# Side-chain requirements of a minibinder against a polymerase beta domain protein

A binder at this site has to cover exposed hydrophobic side chains while accommodating the acidic, amide and backbone groups around them, which give up water when they are buried. The target is a polymerase beta domain region protein from candidate-phyla bacteria, and the sequence shown may be a single domain of it.

Target sequence: MTPTQVKELEKKVKEAVESDPDGKNISRIYLFGSFLHGDPKPDSDVDLLFESNKTFSLFQIVDIQDNLSRQLGRKVDLIPKDSLDKYIKDDVLSEAKKIYDNG

Starting minibinder, 91 residues: SALAVYLAQLALVEYLYEVAQLIEEARRGEDAEEKLDEAERILRRVRRELDSYERDPAFDSPESRDNLRKLRARYRELSVEFRAARGGAAQ

Computed backbone of the complex, before any changes:
Amino acid sequence: MTPTQVKELEKKVKEAVESDPDGKNISRIYLFGSFLHGDPKPDSDVDLLFESNKTFSLFQIVDIQDNLSRQLGRKVDLIPKDSLDKYIKDDVLSEAKKIYDNG
Amino acid sequence: SALAVYLAQLALVEYLYEVAQLIEEARRGEDAEEKLDEAERILRRVRRELDSYERDPAFDSPESRDNLRKLRARYRELSVEFRAARGGAAQ
Repeated sequence: MTPTQVKELEKKVKEAVESDPDGKNISRIYLFGSFLHGDPKPDSDVDLLFESNKTFSLFQIVDIQDNLSRQLGRKVDLIPKDSLDKYIKDDVLSEAKKIYDNG
Repeated sequence: SALAVYLAQLALVEYLYEVAQLIEEARRGEDAEEKLDEAERILRRVRRELDSYERDPAFDSPESRDNLRKLRARYRELSVEFRAARGGAAQ
């Protein structure tokens, strides 16, 4: 992705999180996977990791994921950072780009 | 893996949202029989997967058990709504 495309994605993610009823409990979001590193197809999914201040139910996660998908105009896979295996987590985070940080 | 467990459970949430949508559309009268047939197929799939996951040691963590409990509860809720919609349509 170009730097301008990344900034546009970051803006849309920020807008979606701030408008979501549960958005205040999201602390960080990271972009990873083929969308970040490859030449994504027009219909490629967006892979996002997130950290939160509280445990979300799966229903809450799907609601946030759907809101992100609508804002980005493509399917978002929203994955809790802590659902990754410890060894895979370190590798993924080393290549991921943080695109949202609420402290 | 924890990711595989997460994705499996998330897929069940998405199926249950689809069932809710189909029931609502059927109540509005749009192809009600077709919508309820599809809702029934999805509910049967959700039932089989819940039964399978509840027996699978991969889902034994307290978090996964809580998730399965909530999924089963929503499945039961939608099953009641489905039967009500089908009974009303069968008049």

All structures and changes in binding are computed by a model that evaluates predicted interfaces; none is measured.

The site comprises helical target residues L58, F59, I61, V62, D63 and Q65, a strand from D77 to P80, and nearby S83 and L84. The binder meets it mainly through helix 1, with helix 3 reaching target L58 and F59. Each variant makes one replacement in the running best, initially the starting design, and is compared with it.

## The start of helix 1 and the helix 3 flank

Binder L3, near the start of helix 1, rests against target I79 and L84 and shares a backbone hydrogen bond with target S83. The L3V variant ranks worse. Valine keeps only the L84 contact, and binder Y6 also loses touch with S83. The shorter, β-branched side chain probably reaches less far and suits the helix less well.

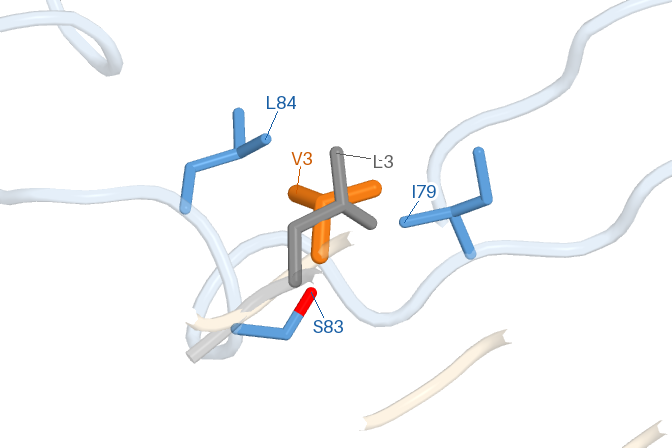
L3V beside target I79, S83 and L84, with the old side chain in gray, the new one in orange and target residues in blue. In every panel, a dashed line is a polar contact in that particular model; only those that persist from model to model count as bonds in the text.

In helix 3, R74L replaces an arginine that lies against target F59. Predicted binding is essentially unchanged, and R74 stays. Leucine also contacts F59, suggesting that the hydrocarbon portion of either side chain can serve. Elsewhere, binder Y6 parts from target S83 and binder L10 from target L58, with no evident net cost.

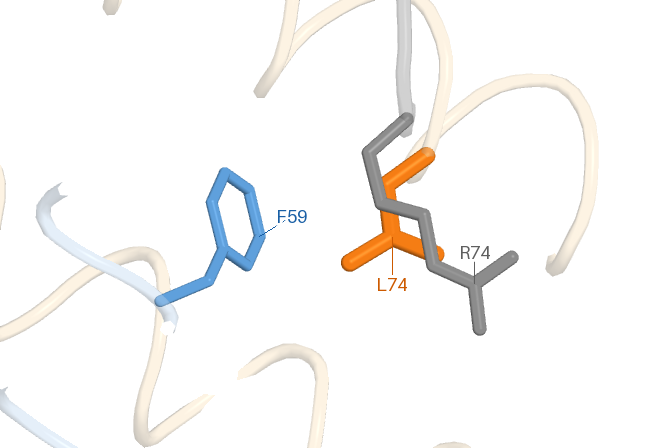
R74L next to target F59.

Binder N67, also in helix 3, touches target L58. With N67F, the design is much less likely to bind, by the model. No reliable bound arrangement emerges, so the explanation is tentative: a phenyl ring may be too bulky for the space that asparagine occupies.

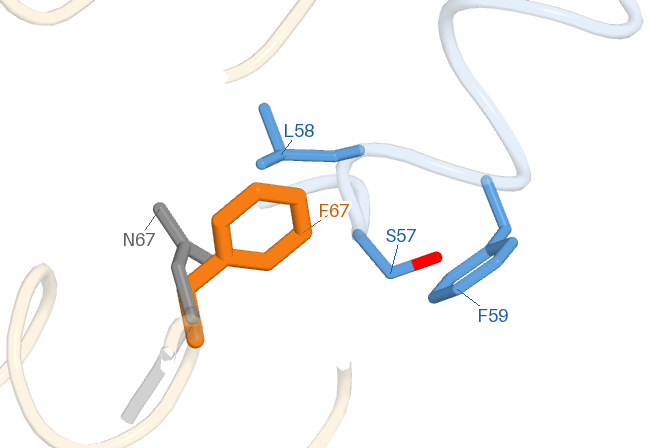
N67F laid onto the earlier design's pose, with target S57, L58 and F59.

K70Y places an aromatic ring on helix 3 where lysine has no persistent contact with the target. The variant ranks far worse, and the model cannot place it on the target with confidence. The ring may crowd the edge of the interface, or lysine's charge and helix preference may matter indirectly.

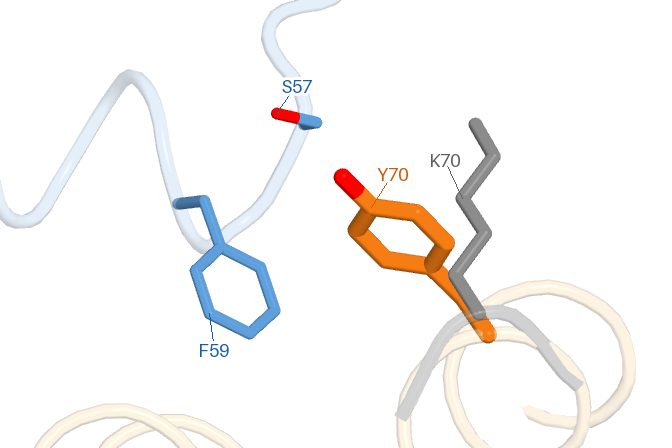
K70Y near target S57 and F59.

K70T exchanges the same lysine for a small polar residue. Predicted binding is reduced, even though threonine gains a contact with target F59. Both replacements here remove a positive charge and a good helix former, either of which could outweigh an added contact.

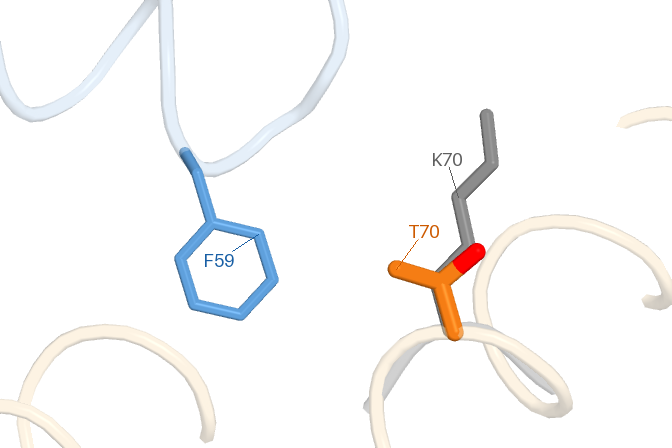
K70T alongside target F59.

## Helix 1 and the surface around target L58

Binder Y6 spans the target's helix and strand, touching L58, I61, I79, P80 and S83 and hydrogen bonding to the backbone of L78. Y6S is predicted to be very harmful, and yields no dependable complex. Serine retains a hydroxyl, but presumably cannot carry it to the strand or cover the surface under the ring.

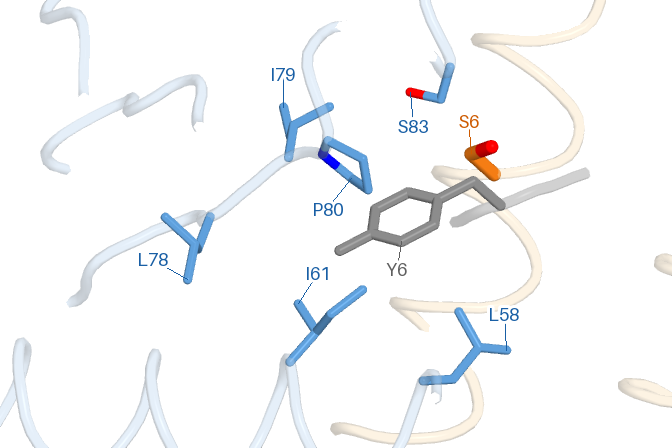
Y6S among target L58, I61, L78, I79, P80 and S83.

Y15D changes a helix 1 tyrosine that makes no lasting target contact. This variant ranks better and becomes the running best, so D15 is carried forward. Aspartate does not engage the target either, and the contacts do not explain the gain. An effect on the binder's own surface charge or fold is possible.

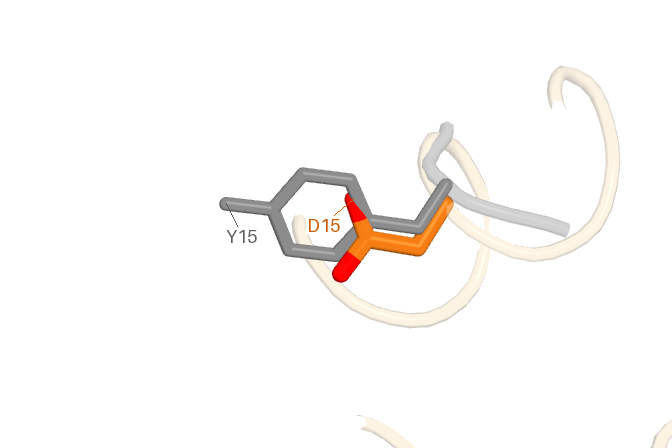
Y15D, with no target residue close enough to be drawn.

N67K puts a long, charged side chain in place of the helix 3 asparagine beside target L58. The result is a far poorer predicted binder. Lysine still touches L58, so that contact alone is insufficient. Taken with N67F, this suggests that the position suits a compact side chain.

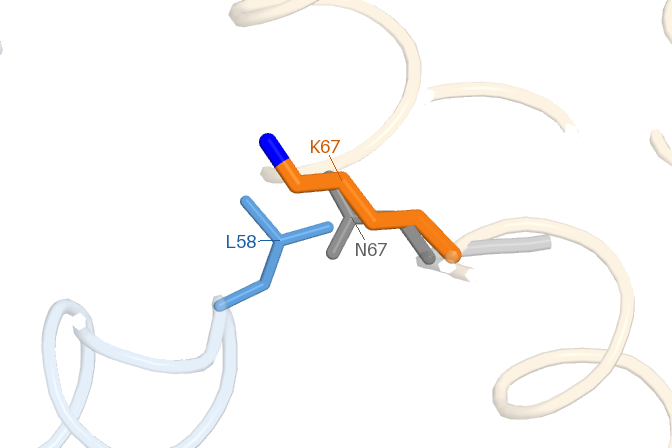
N67K next to target L58.

Y6G removes the side chain that covers target L58, I61, I79, P80 and S83 and bonds to the L78 backbone. Predicted binding falls sharply, and the binder's placement becomes uncertain. Glycine offers nothing to fill the vacated space, and its flexibility may also loosen helix 1.

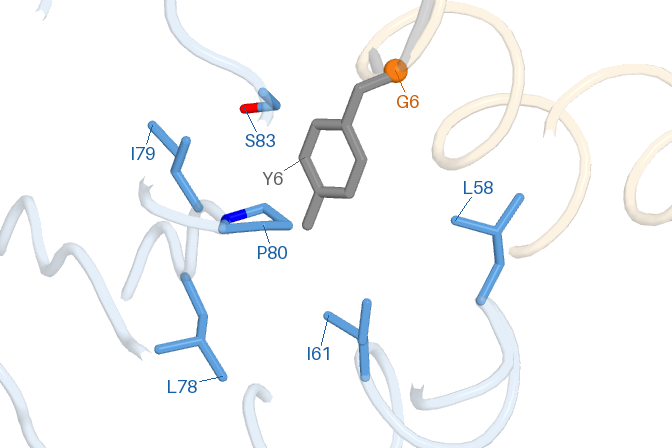
Y6G laid onto the earlier design's pose, with target L58, I61, L78, I79, P80 and S83.

In the running best, binder L3 contacts target L84 and retains its backbone hydrogen bond with S83. L3N ranks far worse, with no trustworthy docked structure. Asparagine is close to leucine in size but is polar and a weaker helix former. Together with L3V, this points to a preference for a hydrophobic, helix-favoring residue.

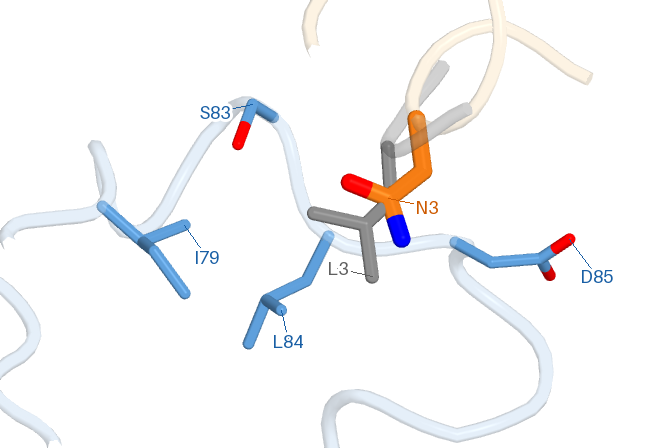
L3N near target I79, S83, L84 and D85.

## The helix 1 face across the target helix and strand

Farther along helix 1, binder Y17 lies against target F59 and V62 and hydrogen bonds to D63. Y17M greatly reduces predicted binding. Methionine keeps only the V62 contact, and binder Y6 loses target I61. A flexible thioether apparently replaces neither the flat ring against F59 nor the hydrogen bond donor for D63.

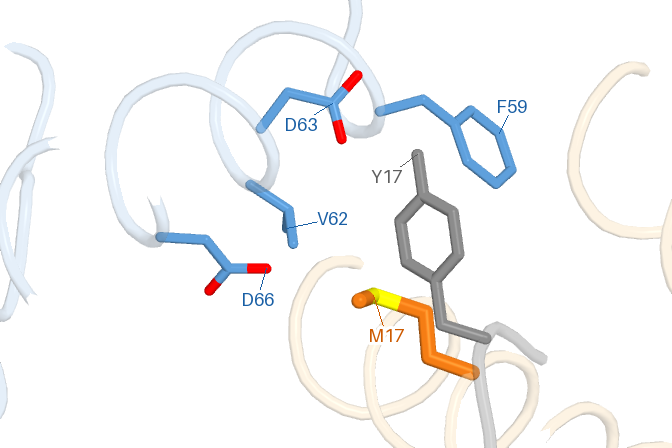
Y17M with target F59, V62, D63 and D66.

Y6A leaves a methyl group where tyrosine bridges target L58 and I61 to the strand and S83. The model finds this variant much less likely to bind and settles on no convincing complex. Because alanine favors helices, the losses at this position are more plausibly due to missing tyrosine interactions than to helix weakening alone.

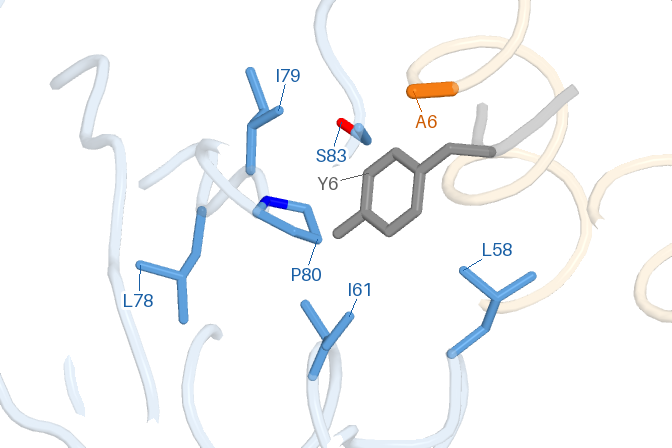
Y6A among target L58, I61, L78, I79, P80 and S83.

Binder L10, one helical turn from Y6, makes hydrophobic contact with target L58 and V62. L10Q is predicted to be strongly harmful. Glutamine forms a hydrogen bond with target Q65 but gives up leucine's contacts, while binder Y6 loses target I61 and binder Q9 loses target L58. The neutral hydrogen bond seems too little compensation for the lost packing.

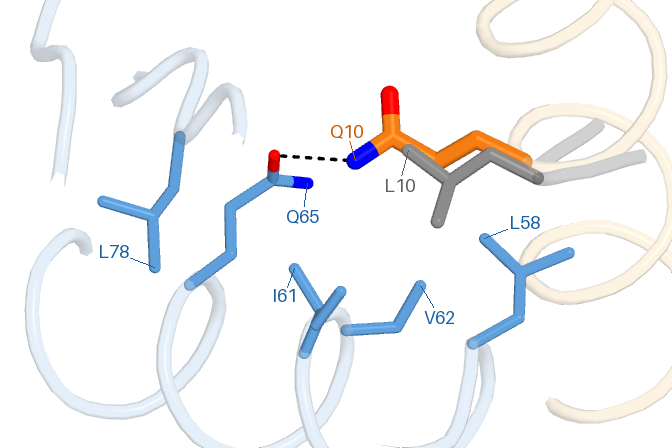
L10Q with target L58, I61, V62, Q65 and L78.

L10K introduces a positive charge in place of that same leucine against target L58 and V62. Predicted binding is improved, and K10 joins D15 in the running best. Lysine gives up L58 but keeps V62, hydrogen bonds to target Q65 and the L78 backbone, and forms a salt bridge with target D77. Its methylene chain probably stands in for part of leucine while its ammonium group reaches polar partners beyond the hydrophobic patch. The contrast with glutamine suggests that reach and charge matter more than polarity alone.

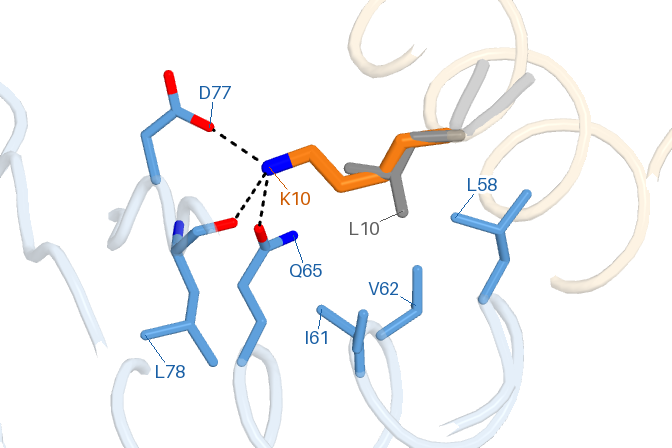
L10K with target L58, I61, V62, Q65, D77 and L78.

Y17F removes only the hydroxyl from the binder tyrosine that touches target F59 and V62 and bonds to D63. The variant is a poorer predicted binder. Its ring contacts F59, V62 and D63, but the hydrogen bond is gone. Also lost are binder L3's backbone bond to target S83 and the contacts of binder Y6 and Q9 with target I61 and L58, respectively. The penalty is milder than for methionine, although on a different running best, which suggests that ring and hydroxyl both contribute.

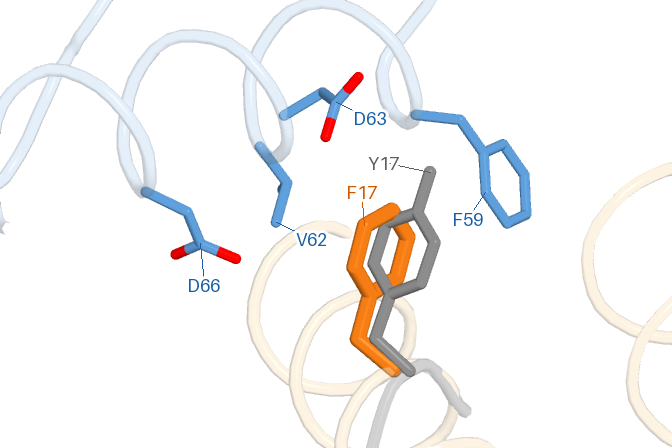
Y17F with target F59, V62, D63 and D66.

## Helix 2 and the center of the interface

Binder A32 sits in helix 2 and has no consistent target contact. A32P is predicted to be harmless but brings no clear gain, so alanine is retained. Proline likewise stays off the target. It often disrupts helices, and may be tolerated here because the position appears to lie near the start of one.

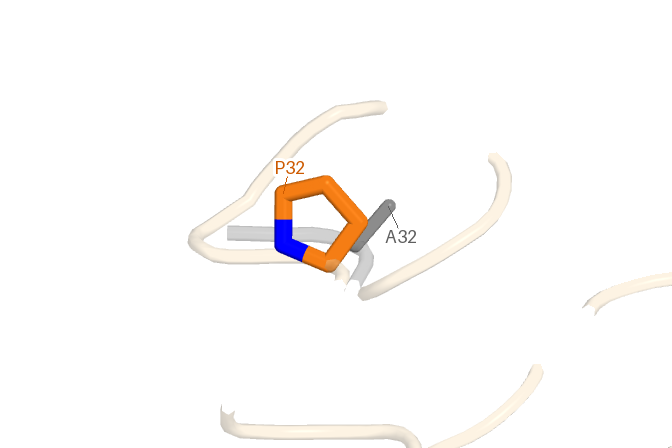
A32P, with no target residue near enough to be shown.

Binder Y6 now touches target L58, I61, I79 and P80 and still bonds to the L78 backbone. The Y6R variant ranks far worse. Arginine only grazes target L58 and S83. Binder L3 and K10 lose their hydrogen bonds to the target backbone, and binder Q9 leaves target L58, although binder Y17 gains packing against target D63. Length and hydrogen bond donors seem unable to substitute for the aromatic ring on this largely nonpolar surface.

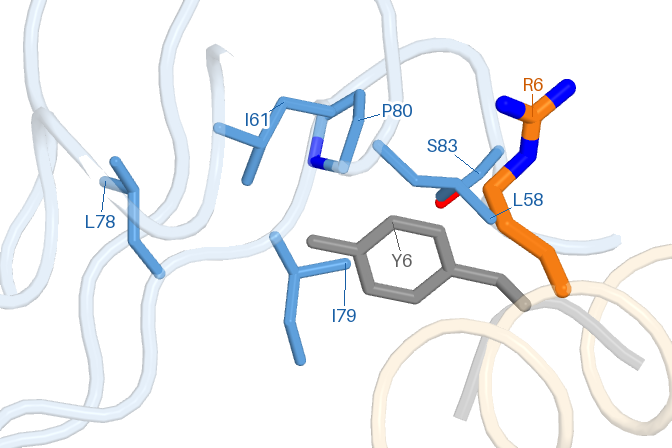
Y6R among target L58, I61, L78, I79, P80 and S83.

V13Y enlarges the helix 1 valine nestled against target L58, F59 and V62. Predicted binding is greatly reduced. Tyrosine retains F59 and V62 but not L58, and the surrounding contacts rearrange: binder Q9 loses target L58, and binder E14 and Y17 lose target V62, while binder K10 gains target L58 and binder K70 gains target F59. The ring is probably too large for this central position and shifts its neighbors.

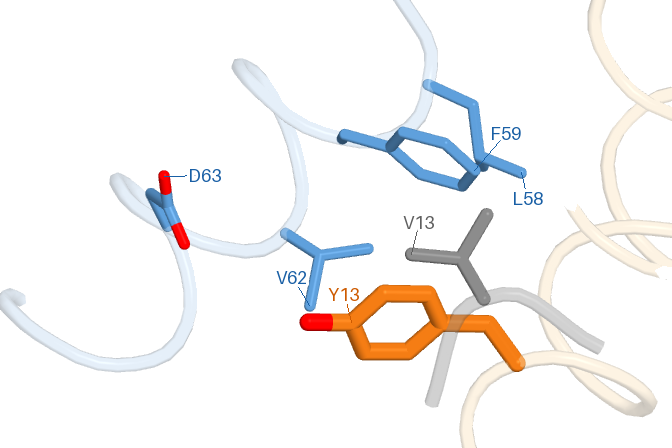
V13Y against target L58, F59, V62 and D63.

## The interface as a whole

The best design overall carries Y15D and L10K. It ranks far better than the starting design, and its interface is predicted with confidence.

Final sequence: SALAVYLAQKALVEDLYEVAQLIEEARRGEDAEEKLDEAERILRRVRRELDSYERDPAFDSPESRDNLRKLRARYRELSVEFRAARGGAAQ

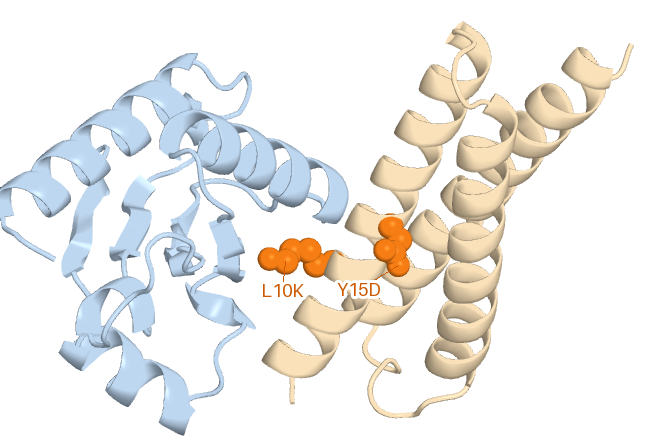
The final complex, with the target in pale blue, the binder in pale orange and the side chains that differ from the start as orange spheres.

The predictions favor an interface carried by one face of binder helix 1, with side chains that cover hydrophobic surface and also reach the polar groups at its border. Tyrosine at position 6 joins target L58 and I61 to the strand and bonds to its backbone. Lysine at position 10 crosses target V62 to reach Q65, D77 and the L78 backbone. A compact valine at position 13 fits against target L58, F59 and V62, and tyrosine at position 17 combines ring packing with a hydrogen bond to target D63. Binder Q9, E14 and L71 add contacts, but their preferences are untested.

Around this face, the model prefers leucine at binder position 3, asparagine at 67 and lysine at 70, and accepts either arginine or leucine at 74. It also prefers aspartate to tyrosine at 15, for reasons the contacts do not reveal. The predictions argue against removing the ring at 6, the ring or hydroxyl at 17, or the packing at 10 in exchange for a neutral hydrogen bond alone, and against adding bulk at 13 or 67 or an aromatic ring at 70.